# Mutating a nanobody against a Pseudomonas DUF3969 protein

The target was a DUF3969 family protein from Pseudomonas.

Target sequence: MKMICVPLTLEAMRLLDINDCPDSLLETIHLTDEDYKKLLISGAVETINNTLGKIIDDYEDESINTNEDLIKALAIFKDHLTPENSSIMKKLIHLNTIAIKNHTGLFFFF

Starting nanobody, numbered sequentially along the chain: QVQLQESGGGLVQPGGSLRLSCAASGSITNVFLTGWYRQTPGNQRELVATILSDGGAFYADSLKGRFTISRENAENTVYLQMNSLKPEDTAIYYCKYLLDDGDWDFDDYWGQGTQVTVSS

The two are predicted to dock like this:
């Protein structure tokens, strides 16, 4: 099962790093296979990887967790938003804003 | 539409101070984040400082506490106080407003830039 989450506090982010974070301290979206496909087809993940030097893929966990990178990611998601992908992309944009507000990060578990 | 007007740039001696301001015109609501970036020739714009609508501020590590970002909500104006200026601070400084237009539809607005030159 593929998911993307945001720790709601810096302590939650530390707990997530050691795989000990309660679900109540995370904001999480779970991706269906269709949502995952729409996200990949949008080109947003490829653009994030190229622009931010990330490796968001099926094989390893990855995160975006600096203020500058989160702001760049927000712009990338916005630029790749279409009517076709809007339901998943807007959820991801929402998580991105939560990460910025809370000084934490976006965590990808694909 | 939103237009941004930067001011306060110019020529200053090393060790001097400048205060940049960026006023947004038009009906400005739902500001999520504002900030300052700078750019030298041949390089990408780099983050200097950002401030959230709730006042939370973030700074690039290289500033070592010399710069302070602040925001005047009633005037939709963001400021960058730059103290103890060094020649390496010479750059074009751009302000940015990120507006939440509702339903997670953010719009970026950039100013035209203001030159800061630190030279003896």
């Amino acid at each position: 099962m593929k998911m993307i989450c945001v720790p709601l506090t810096l302590e939650a982010m530390r707990l997530l790093d050691i795989n000990d974070c309660p679900d109540s301290l995370l904001e999480t979206i779970h991706l269906t296979d269709e949502d995952y496909k729409k996200l990949l087809i949008s080109g947003a993940v490829e653009t994030i990887n190229n622009t931010l030097g990330k490796i968001i893929d099926d094989y390893e966990d990855e995160s975006i967790n600096t203020n500058e990178d989160l702001i760049k990611a927000l712009a990338i998601f916005k630029d790749h938003l279409t009517p076709e992908n809007s339901s998943i992309m807007k959820k991801l944009i929402h998580l991105n804003t939560i990460a910025i507000k809370n000084h934490t990060g976006l965590f990808f578990f694909f | 539409q939103v237009q941004l007007q930067e001011s306060g740039g110019g020529l200053v001696q090393p060790g001097g101070s400048l205060r940049l301001s960026c006023a947004a015109s038009g009906s400005i609501t739902n500001v999520f984040l504002t900030g300052w970036y700078r750019q030298t020739p041949g390089n990408q714009r780099e983050l200097v400082a950002t401030i959230l609508s709730d006042g939370g501020a973030f700074y690039a590590d290289s500033l070592k506490g010399r710069f302070t970002i602040s925001r005047e909500n009633a005037e939709n104006t963001v400021y960058l106080q730059m103290n103890s200026l060094k020649p390496e601070d010479t750059a074009i400084y751009y302000c940015k407003y990120l507006l939440d237009d509702g339903d997670w539809d953010f719009d970026d607005y950039w100013g035209q830039g203001t030159q800061v030159t630190v030279s003896s």

Every structure and every effect on binding described here was computed, not measured.

## Design 1: F58S/K96R

F58S/K96R was predicted to be unfavorable for binding. In the starting nanobody, Phe58 in CDR2 rested against the target's Asn67 and His103, while Lys96 in CDR3 only grazed target Ile71. The variant could not be placed reliably on the target. Losing the aromatic surface at position 58 was a plausible cause, though neither mutation was tested alone.

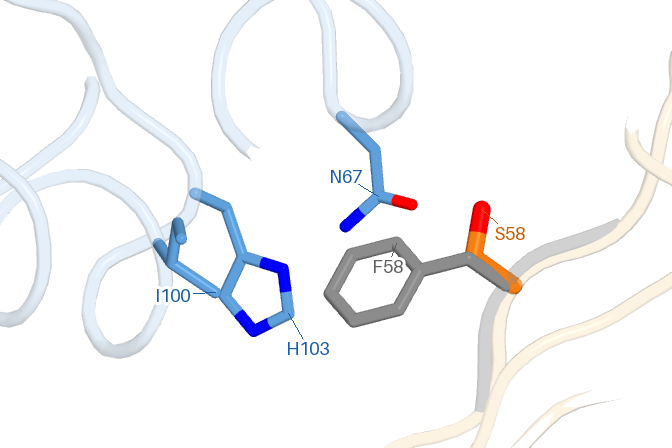
F58S overlaid on the earlier pose, with the old side chain in gray, the new one in orange, and target Asn67, Ile100 and His103 in blue. Dashes in these pictures mark polar contacts in a single prediction; the description keeps to bonds found in a majority of the models.

## Design 2: D103Y/D108K

Compared with the starting design, D103Y/D108K was predicted to reduce affinity sharply. The binder's Asp103 had formed a salt bridge with target Lys90, whereas Asp108 had no consistent partner. No convincing complex emerged, perhaps because removing two acids and adding a lysine made CDR3 too positive for a surface bearing lysines of its own.

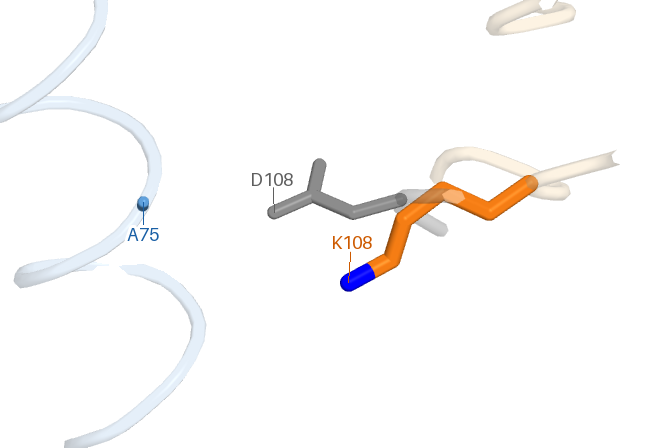
D108K near target Ala75.

## Design 3: F32R/D103S

By the model's reckoning, F32R/D103S was a much weaker binder than the starting design. Phe32 in CDR1 had lain against the target's Thr97, Ile100 and Lys101. Arginine would bring positive charge toward that lysine, while serine at binder position 103 could not keep the salt bridge to target Lys90. Either might explain why the binding mode became uncertain.

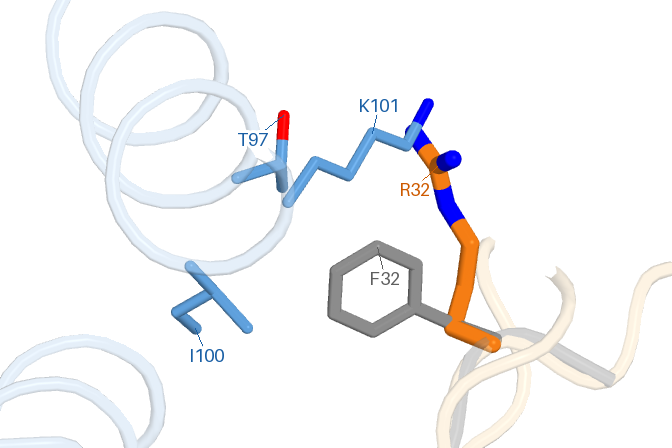
F32R overlaid on the earlier pose, with target Thr97, Ile100 and Lys101.

## Design 4: F106Y

F106Y yielded a much tighter predicted binder. Phe106 in CDR3 had made a backbone hydrogen bond to target Lys78 and leaned on Lys78, Ile93 and Thr97. Tyrosine kept the backbone bond and the packing against Ile93 and Thr97, and added a hydrogen bond to Thr97. A ring tipped with a hydroxyl apparently suited this partly greasy, partly polar patch.

Elsewhere, the binder's Phe58 reached target Ile71 as Leu33 left it, and Asp103 lost its salt bridge. Framework Asp61 gained a backbone hydrogen bond to target Glu68, which also brought like charges close together. This design became the current lead.

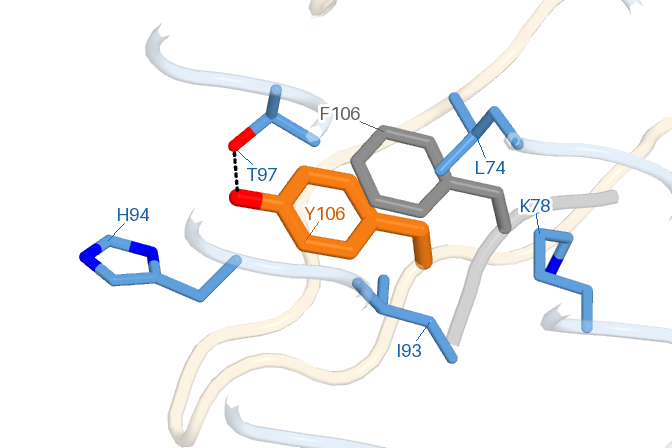
F106Y among target Leu74, Lys78, Ile93, His94 and Thr97.

## Design 5: T50A/D108E

T50A/D108E was expected to weaken the complex. In the current lead, Thr50 in CDR2 sat against target Ile71, which the smaller alanine hardly reached. The binder's Asp108 had by now formed a salt bridge with target Lys78, but the longer glutamate merely rested against that lysine.

CDR3 contacts also shifted, with Asp103 replacing Asp105 as the salt-bridge partner of target Lys90. Either lost packing or poorer charge geometry could have been responsible, and the pair was dropped.

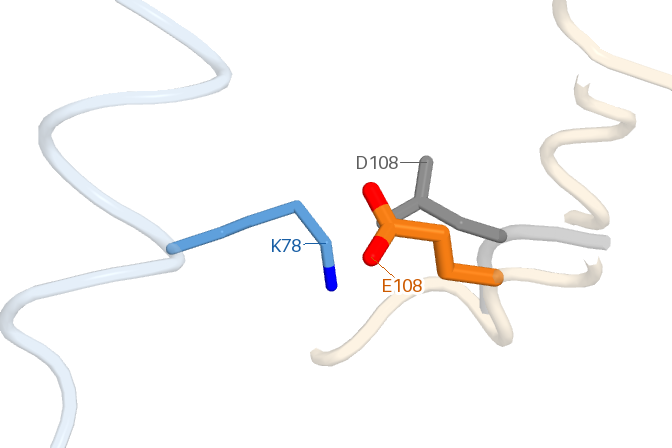
D108E beside target Lys78.

## Design 6: D108Q

D108Q probably left the nanobody binding far less tightly, according to the prediction. Neutral glutamine could not replace the salt bridge from the binder's Asp108 to target Lys78, and the variant had no dependable placement. This single mutation showed that position 108 mattered, most likely through aspartate's charge and short reach.

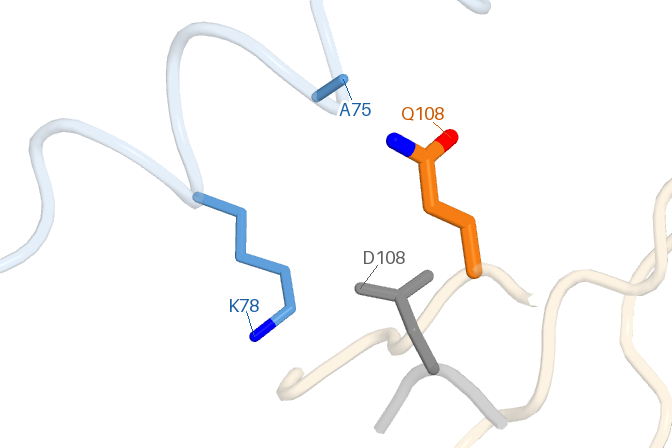
D108Q with target Ala75 and Lys78.

## Design 7: F32V/D105N

The computed effect of F32V/D105N on binding was favorable. Valine in CDR1 kept phenylalanine's contacts with target Thr97 and Lys101 but gave up Ile100. In CDR3, Asn105 made a hydrogen bond to target Lys90 where aspartate had made a salt bridge.

The benefit may have come from adjustments elsewhere. The binder's Leu33 returned to target Ile71, Asp54 hydrogen-bonded to target His103, and Asp103 gained a backbone hydrogen bond to target Lys90, although Asp61 lost its bond to target Glu68. Neither mutation could be credited alone, and both entered the current lead.

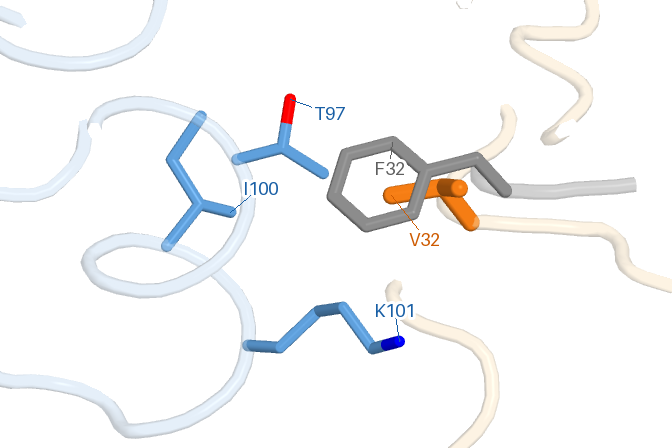
F32V with target Thr97, Ile100 and Lys101.

## Design 8: F58Y

Relative to the current lead, F58Y was predicted to preserve affinity. Tyrosine retained the ring's contact with target Asn67 and added packing and a hydrogen bond to target His103. Framework Leu47 also met the target's Glu68 and Ile71. These extra contacts brought no clear gain, so Phe58 stayed.

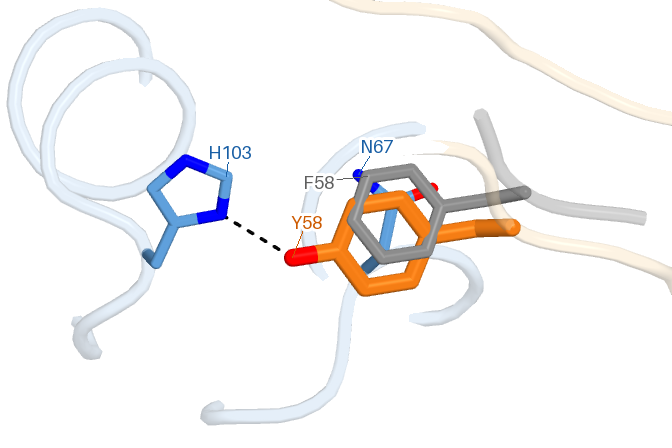
F58Y beside target Asn67 and His103.

## Design 9: L52F/Y106F

The model rated L52F/Y106F a far weaker binder than the current lead. Leu52 in CDR2 had nestled against target Ile100 and His103. The binder's Tyr106 had lain across target Ile93, His94 and Thr97, by this stage hydrogen-bonding to His94.

No trustworthy arrangement was found for the variant. Removing the hydroxyl undid the mutation from design 4 and likely contributed, though a bulkier residue at position 52 may also have crowded the interface.

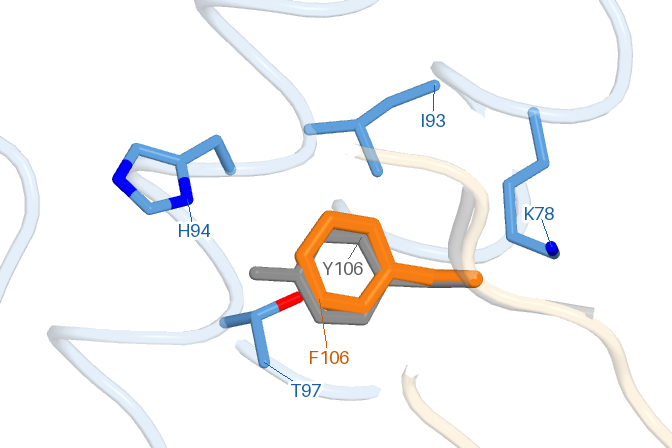
Y106F with target Lys78, Ile93, His94 and Thr97.

## Design 10: W104Y

W104Y yielded a binder with about the same predicted affinity as the current lead. Trp104 in CDR3 had covered target Lys90, Lys91 and His94 and hydrogen-bonded to the histidine. Tyrosine covered the same residues without that bond. The binder also lost Leu33's contact with target Ile71 and Asp103's backbone bond to target Lys90. A smaller aromatic ring seemed sufficient, but tryptophan was retained.

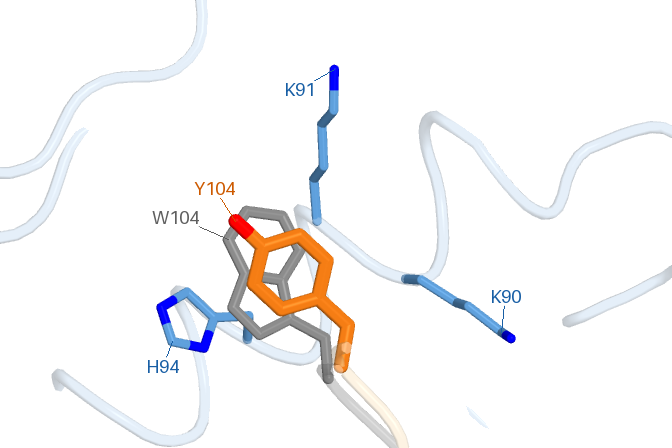
W104Y with target Lys90, Lys91 and His94.

## Design 11: L33E/D54I

L33E/D54I was expected to weaken the complex greatly. Leu33 in CDR1 had made a hydrophobic contact with target Ile71, and Asp54 in CDR2 a hydrogen bond to target His103. The mutations offered a charge to the greasy partner and a hydrocarbon to the polar one. Either mismatch could explain why the variant found no well-defined position.

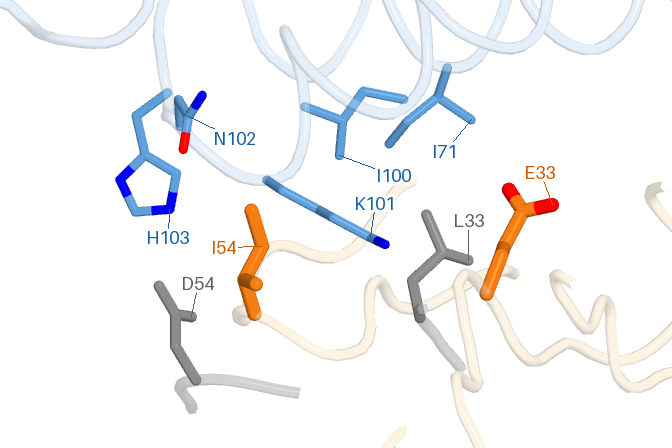
L33E/D54I with target Ile71, Ile100, Lys101, Asn102 and His103.

## Design 12: F58Y/W104Y

In the prediction, F58Y/W104Y left the nanobody binding about as tightly as before. Tyr58 again added packing and a hydrogen bond to target His103. Tyr104 kept tryptophan's packing on the target but lost the bond to His94. Two individually neutral aromatic swaps remained neutral together, and the current lead was unchanged.

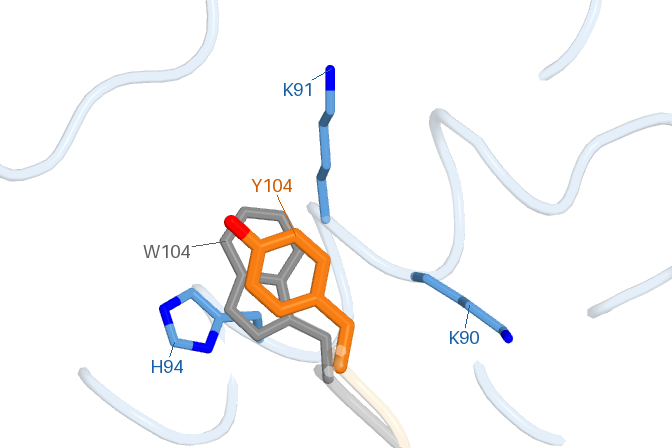
W104Y in the double mutant, with target Lys90, Lys91 and His94.

## Design 13: Y106R

Y106R was computed to be strongly unfavorable for binding. Tyrosine had supplied a broad ring against target Ile93, His94 and Thr97, and with arginine there the complex could not be modelled with confidence. Arginine can donate hydrogen bonds, but it probably fitted this patch poorly and put positive charge near target Lys78.

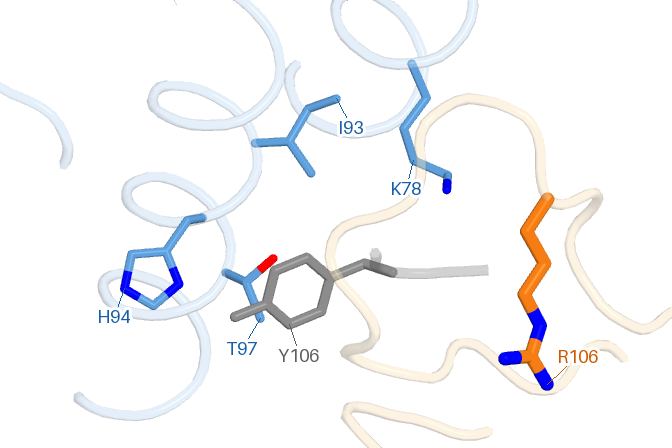
Y106R overlaid on the earlier pose, with target Lys78, Ile93, His94 and Thr97.

## Design 14: L98I/D103Y

Against the current lead, L98I/D103Y was predicted to reduce affinity. Leu98 in CDR3 had brushed target Leu74 and Lys78, while isoleucine brushed only Leu74. The binder's Tyr103 made just a glancing contact with target Lys90, where aspartate had held a backbone hydrogen bond. That loss was a plausible cause, although isoleucine's different branching could also have disturbed the loop.

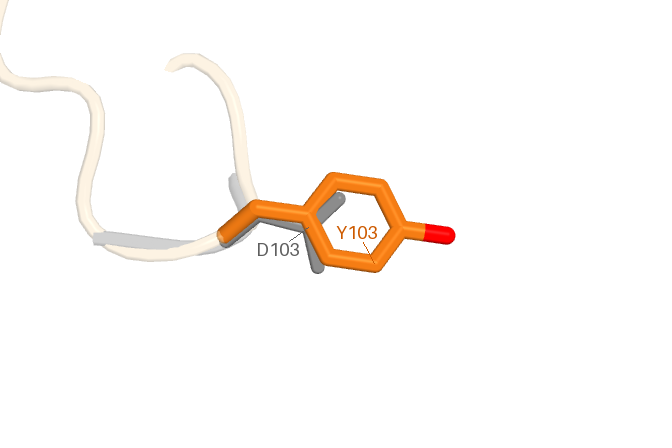
D103Y, with no target residue near enough to be drawn.

## Design 15: G56S/D101T

By the model's estimate, G56S/D101T was a stronger binder than the current lead. Gly56 in CDR2 had no regular partner, and serine only skimmed target His103. Position 101 in CDR3 made no lasting contact before or after. Framework Leu47 did settle against target Glu68 and Ile71, but the mutated residues' own contacts did not explain the gain. Both mutations were carried forward.

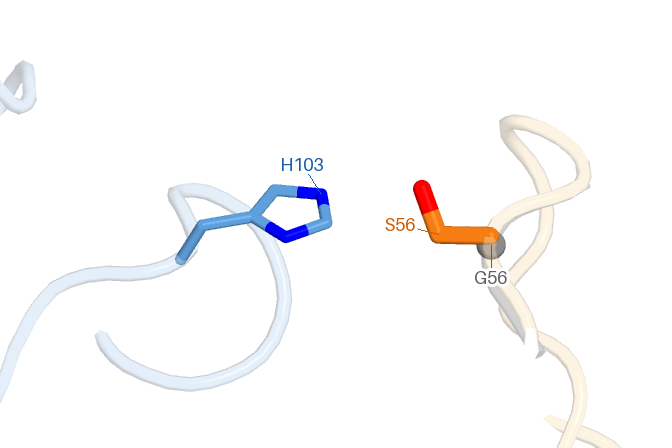
G56S near target His103.

## Design 16: L52W/W104D

L52W/W104D produced a far looser predicted binder. The binder's Leu52 had touched target Ile100, and Trp104 had spread over target Lys90, Lys91 and His94. The variant's placement was unresolved. Tryptophan may have been too large at position 52, and aspartate at 104 gave up the aromatic surface, however suitable its charge looked beside the lysines.

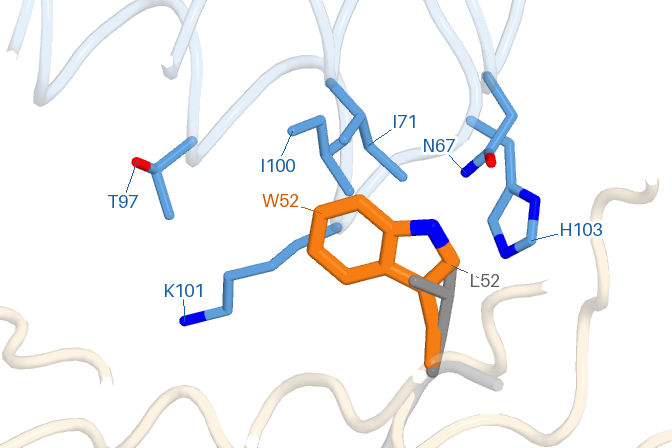
L52W overlaid on the earlier pose, with target Asn67, Ile71, Thr97, Ile100, Lys101 and His103.

## Design 17: A57T

A57T was expected to leave the strength of the complex essentially unchanged. Neither alanine nor threonine at this CDR2 position engaged the target consistently, which fitted the neutral result. The mutation was not kept.

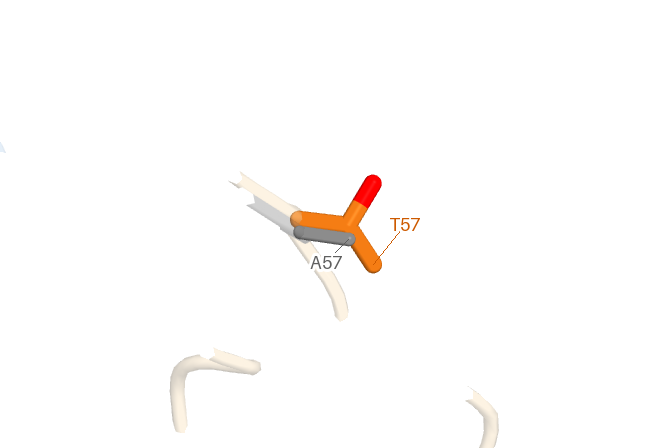
A57T, with no target residue close enough to show.

## Design 18: W104G/Y106F

W104G/Y106F probably left the nanobody binding much less tightly, as modelled. Glycine removed the ring that had covered target Lys90, Lys91 and His94, while phenylalanine lacked the hydroxyl for Tyr106's bond to that same histidine. No reliable complex resulted. Both losses may have contributed, along with the extra flexibility glycine brings to a loop.

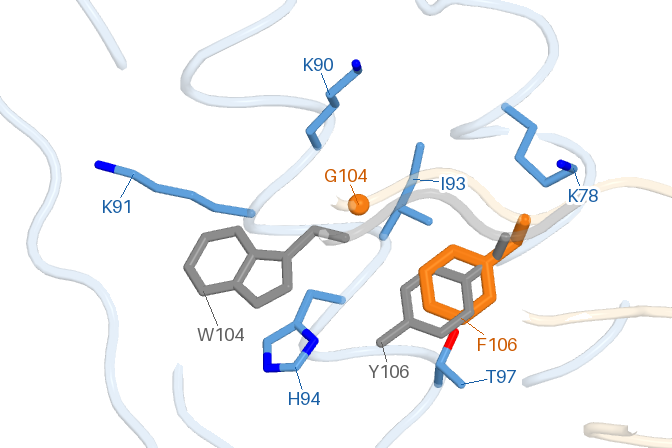
W104G/Y106F with target Lys78, Lys90, Lys91, Ile93, His94 and Thr97.

## The final design

Design 15 was the best overall. It carried F32V/G56S/D101T/D105N/F106Y, had a confidently modelled interface, and was predicted to bind far better than the starting nanobody.

Final sequence: QVQLQESGGGLVQPGGSLRLSCAASGSITNVVLTGWYRQTPGNQRELVATILSDGSAFYADSLKGRFTISRENAENTVYLQMNSLKPEDTAIYYCKYLLDTGDWNYDDYWGQGTQVTVSS

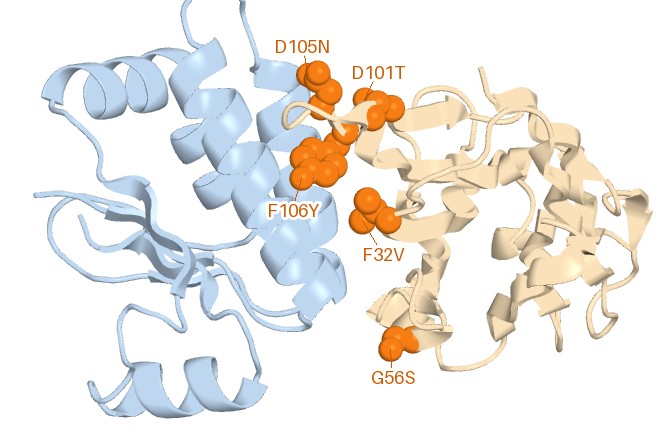
The whole final complex, with the target in pale blue, the binder in pale orange, and side chains that differ from the start as orange spheres.

## What this target wants from a binder

The predictions favored a CDR3 that brought aromatic rings and polar partners to a largely helical site. The clearest preferences were tyrosine at binder position 106, packing and hydrogen-bonding within the target's Ile93, His94 and Thr97 patch, and aspartate at 108, paired with target Lys78. Binder position 104 accepted tryptophan or tyrosine, while Asp103 and Asn105 supplied hydrogen bonds to target Lys90.

The remaining preferences rested mostly on paired mutations and were less certain. The favored binder surrounded target Ile71 with Leu33, Leu47 and Thr50, set Val32 against target Thr97 and Lys101, and placed Leu52 against target Ile100. Its Asp54 bonded to target His103, and either phenylalanine or tyrosine served at position 58.

The predictions argued most directly against arginine at binder position 106 and glutamine at 108. Designs also fared worse when they included a larger ring at 52, a charge at 32 or 33, a replacement for Asp103, a return to Phe106, or the loss of the aromatic ring at 58 or 104.